Interviewer: The target is a putative N-acetylmannosamine-6-phosphate 2-epimerase from Actinomycetes.

Its sequence is: MLTREEHLAALRHGLVVSCQAYPGEPLRRADVTAAMAQAVVEGGACAVRVQGTADIAATRQAVDVPIIGLIKYGHDGVYITPSVAHARACVLAGADIVAIDATLRPRGNNETFADAVTAIHEEFPWALVMADCASLEDAVAAEAAGADIIGTTLAGYTPGYAHAREKTAGPDVEFIKEVIAQVHAPVLVEGRLHHPEDVENVLALGAYAACVGTAITHPTTITSWFVPGSNK

The starting minibinder is: MRRVFALAPRRPRSGPLAGRLERYLVVAYQNEDGVNILEIYAVSDDSPTLVGRIEEDEEFDEAAVRFFDERLAAR

Predicted complex (target, then binder):
């Protein structure tokens, strides 16, 4: 069993790969997720990010790298690991790091992000909490709550993000720079990393690690980029 | 698919779950009809007992979350 420090060190300056199929997609199967995770680890991923209890459990058996686990529930407000019970289930299914929506949006229960951080740190000495953030305010608050990793995961995806950058513009470099400058916790950059140079660039800005999903593990979307006549 | 995954037992060190003797083995596979199955075994004295079985549907993860939450509360 690795310590929190050992799990965190495994991510340093590395590539995390998000292996998530959406509901209804042909690849939405635990065995497929596990095989995808094996493949990206063979390609050099230092860790994987996985959604759902079955997928986490299957992936835990298939790879030795750290697993960032989450559970999506609902479509409005906070839906990434929206309760302490969801966070516990991620760790019990085999996650080393649990990713939790850390935005300041209402959670629909009497819990706070800080409650989840406290519960996971107390109950699971090996487990890390990653805060999925949409704004600098989210990131600063999540660090103050004791999050181990600050993620840029939700930039441009929240309803209150009226000034969201264009989705085709690549990573939100100005947001990334602001977060890295203001927080002391490791920053994991995720979102709109489509090319190898995007990974190199965010690491050069001071990101602790970079996470790529769609451009590696979502062939439906990748195929659409190659269809003749498409704009991407 | 008939892949059986065995997880190392995970036992909380502190908090409301500390000191529990029960260990869990989580098995994920796909049945003959292509349906994802999650089986949860409680392991005592190296003897696994099936304590939960969940088939994938729109409530799949919520059923697993409730199972873990209820199992831990029941002691």
């Amino acid at each position: 069993m690795l310590t929190r420090e050992e799990h965190l060190a495994a991510l340093r300056h590395g590539l995390v790969v998000s292996c998530q199929a959406y509901p209804g997609e042909p690849l939405r199967r635990a065995d497929v997720t596990a095989a995808m995770a094996q493949a990206v680890v063979e390609g050099g991923a230092c860790a994987v990010r996985v959604q759902g209890t079955a997928d986490i459990a299957a992936t835990r058996q298939a790879v030795d790298v750290p697993i960032i686990g989450l559970i999506k529930y609902g479509h409005d407000g906070v839906y990434i690991t929206p309760s302490v019970a969801h966070a516990r289930a991620c760790v019990l299914a085999g996650a080393d790091i649990v990713a939790i929506d850390a935005t300041l949006r209402p959670r629909g229960n009497n819990e706070t992000f800080a409650d989840a951080v406290t519960a996971i740190h107390e109950e699971f000495p090996w487990a890390l909490v990653m805060a999925d953030c949409a704004s600098l305010e989210d990131a600063v608050a999540a660090e103050a709550a004791g999050a181990d990793i600050i993620g840029t995961t939700l930039a441009g995806y929240t309803p209150g993000y009226a000034h969201a950058r264009e989705k085709t513009a690549g990573p939100d470099v100005e947001f990334i720079k602001e977060v890295i400058a203001q927080v002391h916790a490791p920053v994991l950059v995720e979102g709109r990393l489509h090319h190898p140079e995007d990974v190199e660039n965010v690491l050069a800005l001071g990101a602790y690690a970079a996470c790529v999903g769609t451009a590696i593990t979502h062939p439906t979307t990748i195929t659409s980029w190659f269809v003749p006549g498409s704009n991407k | 698919m008939r892949r059986v995954f065995a997880l190392a037992p995970r036992r909380p060190r502190s908090g409301p779950l500390a000191g529990r003797l029960e260990r869990y083995l989580v098995v994920a596979y796909q049945n003959e009809d292509g349906v994802n199955i999650l089986e949860i075994y409680a392991v005592s004295d190296d003897s696994p007992t099936l304590v939960g079985r969940i088939e994938e549907d729109e409530e799949f993860d919520e059923a697993a979350v409730r199972f873990f939450d209820e199992r831990l509360a029941a002691r």

Designer: Every structure and outcome here reflects a computed view of the interface, not a laboratory measurement.

Interviewer: What comes of the binder edits R10→F and E62→D?

Designer: The variant is computed to be unfavorable. In the parent sequence, R10 forms a salt bridge with target D96, and E62 hydrogen-bonds to target H86. Phenylalanine has no charge and aspartate has less reach, so both links may suffer, but the variant cannot be placed reliably.

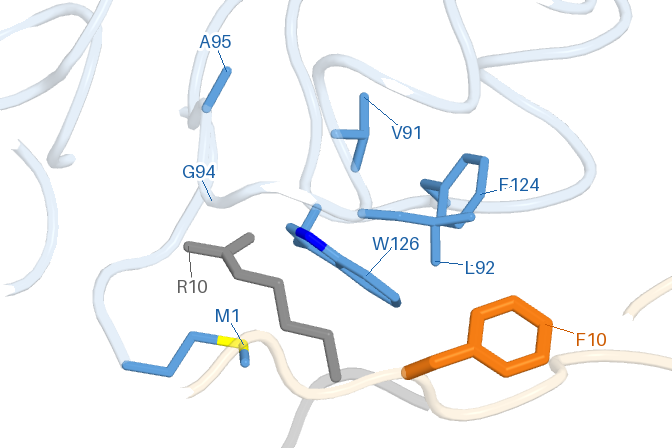
R10→F, with the old side chain gray, the new one orange, and target residues including M1, F124 and W126 blue. The close-ups each come from a single predicted structure, whose polar contacts are dashed; the text goes by what most predictions agree on, which may be fewer bonds.

Interviewer: And R10→I with L38→T?

Designer: This pair is also computed to be unfavorable, with an uncertain pose. Isoleucine cannot keep the salt bridge, and threonine offers less nonpolar surface where L38 meets target A54. Either could matter.

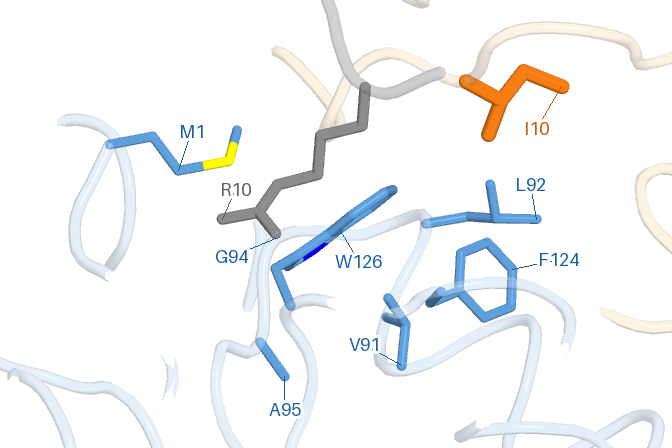
R10→I, shown with target M1, F124 and W126.

Interviewer: What about F5→L and V65→S?

Designer: The prediction is unfavorable, and it yields no dependable pose. Binder F5 lies against target A58 and Q61, and V65 against target A85 and H86. Smaller side chains may cover these helices less well.

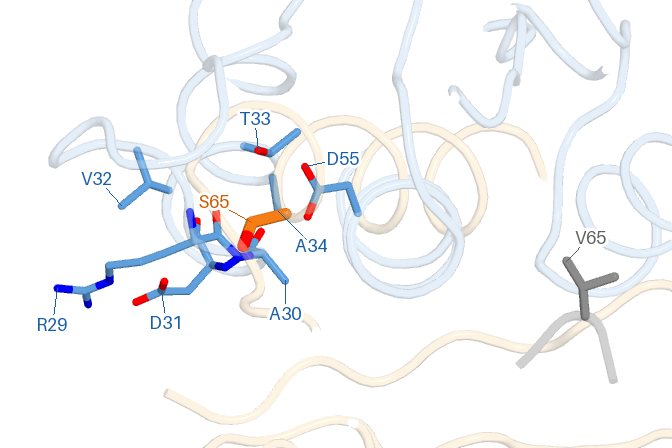
V65→S, overlaid on the parent's pose, with target R29, A30 and D31.

Interviewer: Suppose R11→F, R13→Y, E56→Q and V65→K come together?

Designer: They are computed to be strongly unfavorable. Binder R11 and E56 only graze the target, while R13 rests on target P125. Lysine may be a poor substitute for the nonpolar V65, but every edit changes charge, and no trustworthy pose separates their effects.

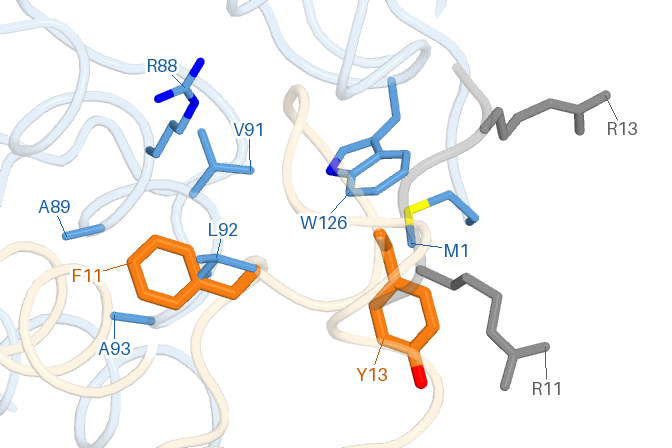
R13→Y and R11→F, overlaid on the parent's pose, with target R88, L92 and W126.

Interviewer: How do N36→S and F60→L fare?

Designer: This variant is computed to be favorable and becomes the parent sequence. Binder position 36 stays at the fringe, and L60 only brushes target T53 and A54, whereas F60 sits against the latter. Binder V26 gains target A93, while R10 loses its salt bridge. Smaller side chains may let the binder settle differently, though the contacts give no clear explanation.

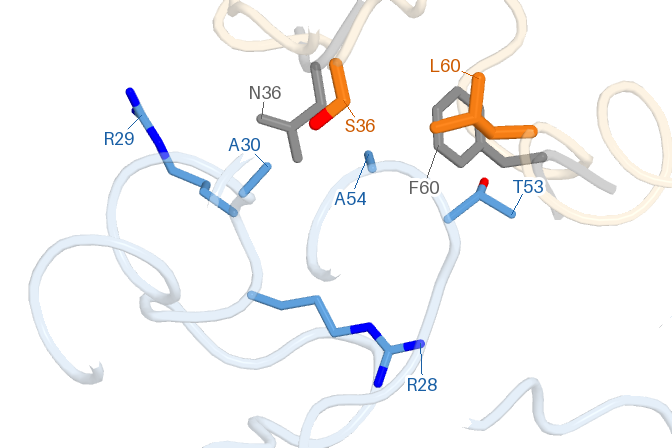
N36→S and F60→L, with target R29, A30, T53 and A54.

Interviewer: What happens with V26→L, A28→W, Q30→F and V65→F?

Designer: The computed effect is about neutral, so the parent sequence stays. In a different pose, binder W28 hydrogen-bonds to target T53 and L26 meets target L92 and A93, but positions 30 and 65 lose steady contact. Gains and losses may cancel.

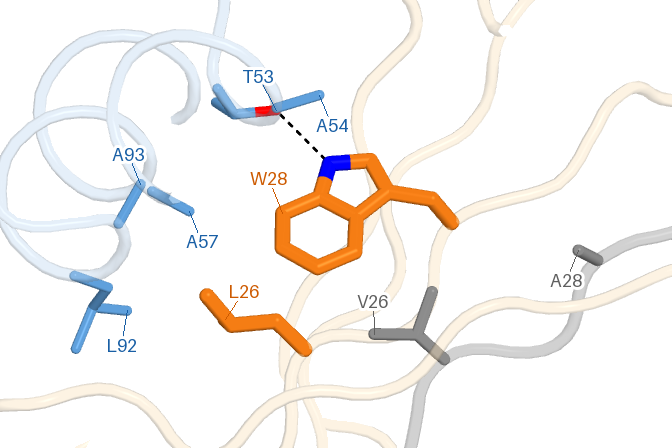
A28→W and V26→L, with the parent overlaid on the new pose, beside target T53, A54, L92 and A93.

Interviewer: And L60→F with L72→F?

Designer: Together they are computed to be strongly unfavorable. Binder F60 lies against target A54, and F72 against target R88 and L92, which the leucines only skim. However, the pose shifts, separating binder V26 from target A93 and binder A28 from target A58. Better helix contact may come at the strand's expense.

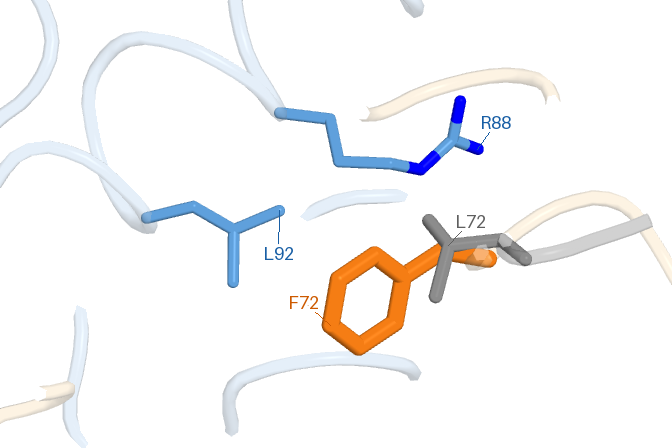
L72→F, with target R88 and L92.

Interviewer: What of L38→Y, L60→M, A64→G and V65→I?

Designer: That set comes out unfavorable in the prediction. The binder sits differently: Y38 keeps target T53 but not A54, and helix positions 60, 64 and 65 have no lasting contact. Glycine removes a methyl group that meets target T53 and may also loosen the helix.

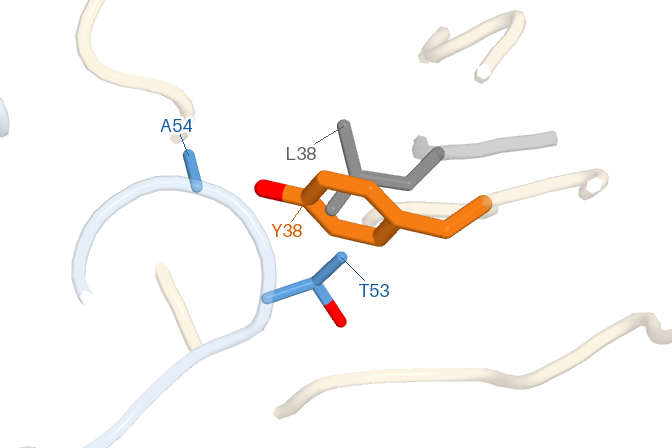
L38→Y, with the parent overlaid on the new pose, beside target T53 and A54.

Interviewer: How about P12→D and Q30→L?

Designer: They are computed to be unfavorable. Binder position 12 trades target E123 for M1, position 30 trades target D31 for R29, and binder R10 leaves target W126 for M1. Repulsion between the new aspartate and target E123 could be moving the loop.

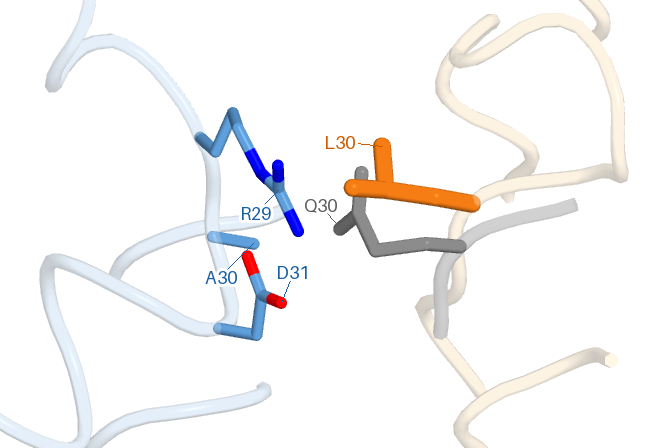
Q30→L, with target R29, A30 and D31.

Interviewer: What do A8→M, A28→T, Q30→F and E62→I do?

Designer: The computed outcome is strongly unfavorable, with no settled pose. Isoleucine cannot reproduce E62's hydrogen bond to target H86, and a branched threonine may fit poorly against target A54 and A58. No single edit can be blamed.

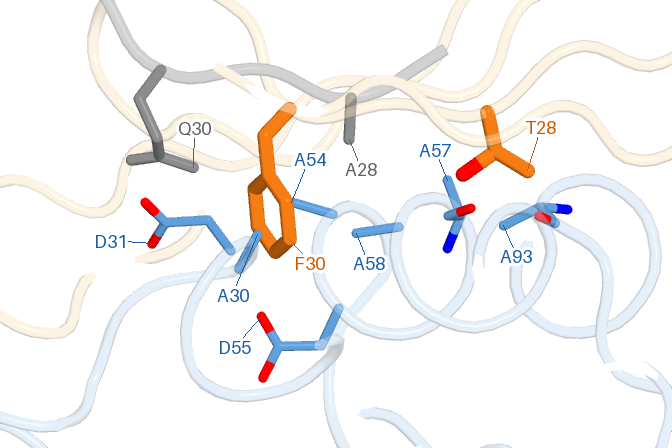
A28→T and Q30→F, overlaid on the parent's pose, with target D31, A54 and A58.

Interviewer: And L17→Y with L38→T?

Designer: This variant is computed to be strongly unfavorable, and its placement is unclear. In the parent sequence, L17 touches target E123 and L38 covers target T53 and A54. Both variants containing T38 fare poorly, hinting that leucine suits this patch, although that edit never appears alone.

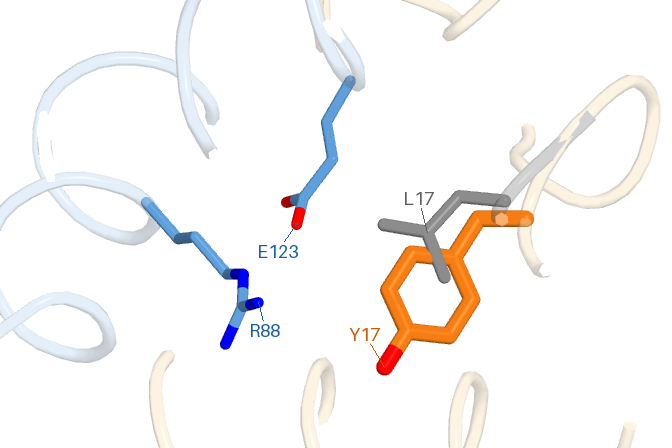
L17→Y, overlaid on the parent's pose, with target R88 and E123.

Interviewer: What about R10→V and E62→V?

Designer: The prediction is strongly unfavorable and leaves the pose unresolved. A short valine probably cannot replace R10 against target W126, and it cannot accept the hydrogen bond that E62 makes with target H86.

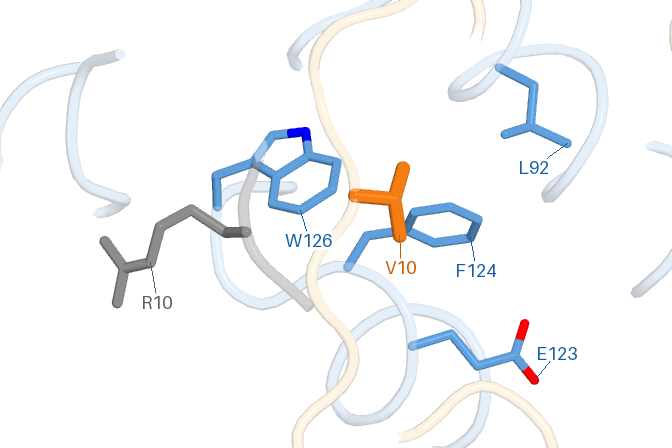
R10→V, overlaid on the parent's pose, with target L92, F124 and W126.

Interviewer: What comes of P16→I, G52→A, L60→F and L72→F?

Designer: The combination is computed to be strongly favorable and becomes the parent sequence. Binder P16 has no steady contact, whereas I16 lies against target E123 and P125 and forms a backbone-to-backbone hydrogen bond with that glutamate. Binder F60 meets target A54 and F72 meets target R88. The pose shifts, and binder R11 gains a salt bridge to target D64.

The phenylalanine edits alone are strongly unfavorable, so the difference lies with P16→I, G52→A or both. I16 is the likelier contributor, since replacing proline frees a backbone NH, while binder position 52 has no lasting contact before or after.

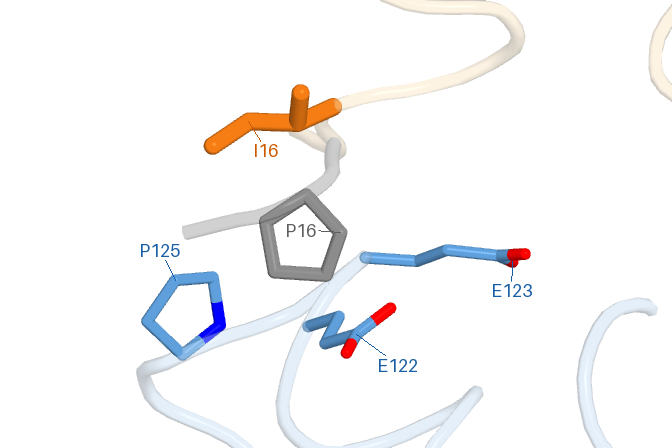
P16→I, with the previous parent overlaid on the new pose, beside target E122, E123 and P125.

Interviewer: How do R13→K and A64→L fare?

Designer: They are computed to be strongly unfavorable. In the parent sequence, R13 forms a salt bridge with target D96 and hydrogen-bonds to the backbone of target V91 and A95. K13 holds none of these, suggesting that charge cannot replace arginine's broad hydrogen-bonding group. Binder L64 still meets target T53, but its bulk may contribute to a shift that separates binder R11 from target D64.

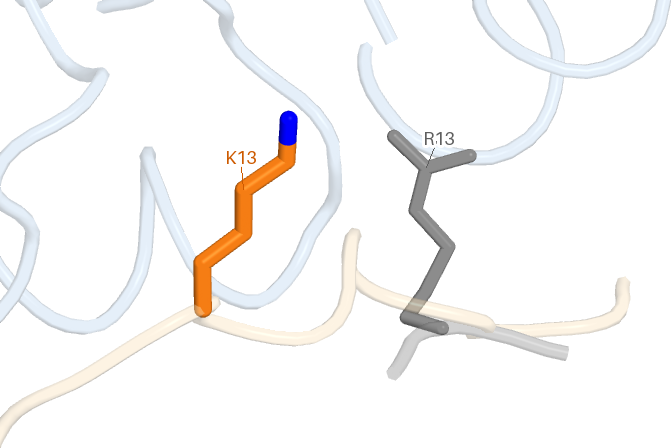
R13→K, with the parent overlaid on the new pose and no target residue near enough to draw.

Interviewer: And R13→E with D61→E?

Designer: Strongly unfavorable is again the computed result. Binder E13 disengages, plausibly repelled by target D96. Binder E61 keeps hydrogen bonding to target T53 but loses target Q51, and in the shifted pose binder I16 parts from target E123.

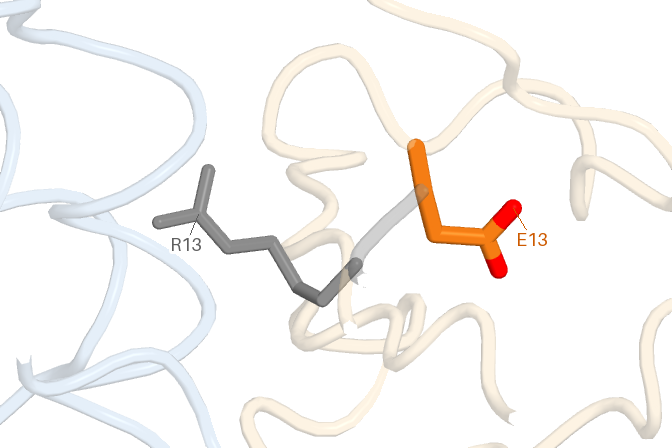
R13→E, with the parent overlaid on the new pose and no target residue within drawing range.

Interviewer: What about R10→T, A28→V, Q30→Y and D61→L?

Designer: These edits are computed to be strongly unfavorable, with no reliable placement. Binder R10 is now peripheral, but A28 sits against target A54, Q30 hydrogen-bonds to target R29, and D61 to target Q51 and T53. Leucine's inability to make those aspartate bonds is one plausible cause.

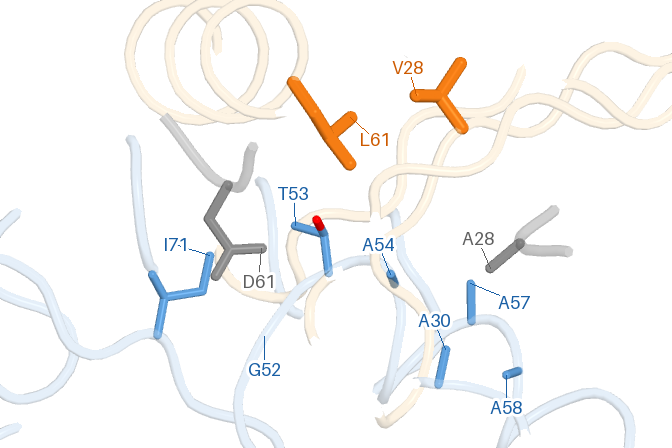
D61→L and A28→V, overlaid on the parent's pose, with target G52, T53, A54 and I71.

Interviewer: And L17→F with E62→Y?

Designer: The pair is computed to be strongly unfavorable. Binder L17 adjoins target E123, and E62 fits against target Y73 and H86. Aromatic rings may crowd these sites, though the pose is too uncertain to tell.

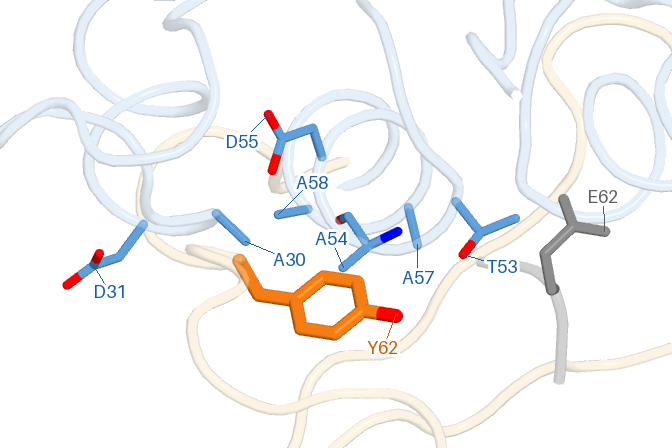
E62→Y, overlaid on the parent's pose, with target D31, T53, A54 and D55.

Interviewer: Which design is best overall?

Designer: The one carrying P16→I, N36→S, G52→A and L72→F, with position 60 back to phenylalanine. It is computed to be strongly favorable relative to the start, with a confidently predicted interface.

Its sequence is: MRRVFALAPRRPRSGILAGRLERYLVVAYQNEDGVSILEIYAVSDDSPTLVARIEEDEEFDEAAVRFFDERFAAR

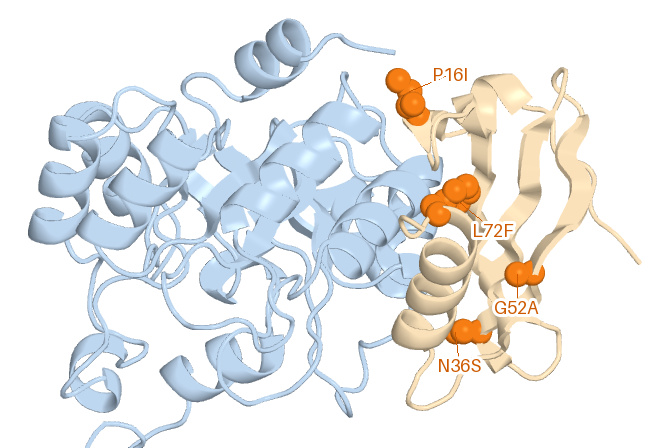
The whole final complex, with the target pale blue, the binder pale orange, and side chains that differ from the start as orange spheres.

Interviewer: What does this target want from a binder?

Designer: The predictions favor polar anchors around a nonpolar center. Binder R11 and R13 pair with target D64 and D96, respectively, and bond to nearby backbone. Binder D61 bonds to target Q51 and T53, and E62 to target H86. At binder position 16, isoleucine supplies both packing and a backbone bond to target E123.

In the center, nonpolar binder V26, A28, L38 and A64 cover target T53, A54, A57 and A93, while binder V65, F68 and F72 follow the target helix from A85 to L92.

The predictions disfavor variants that replace binder R13, D61 or E62, or put polar side chains at 38 or 65, and the value of added aromatic bulk depends on the accompanying edits. Since edits always come in groups, each single-position preference remains an inference.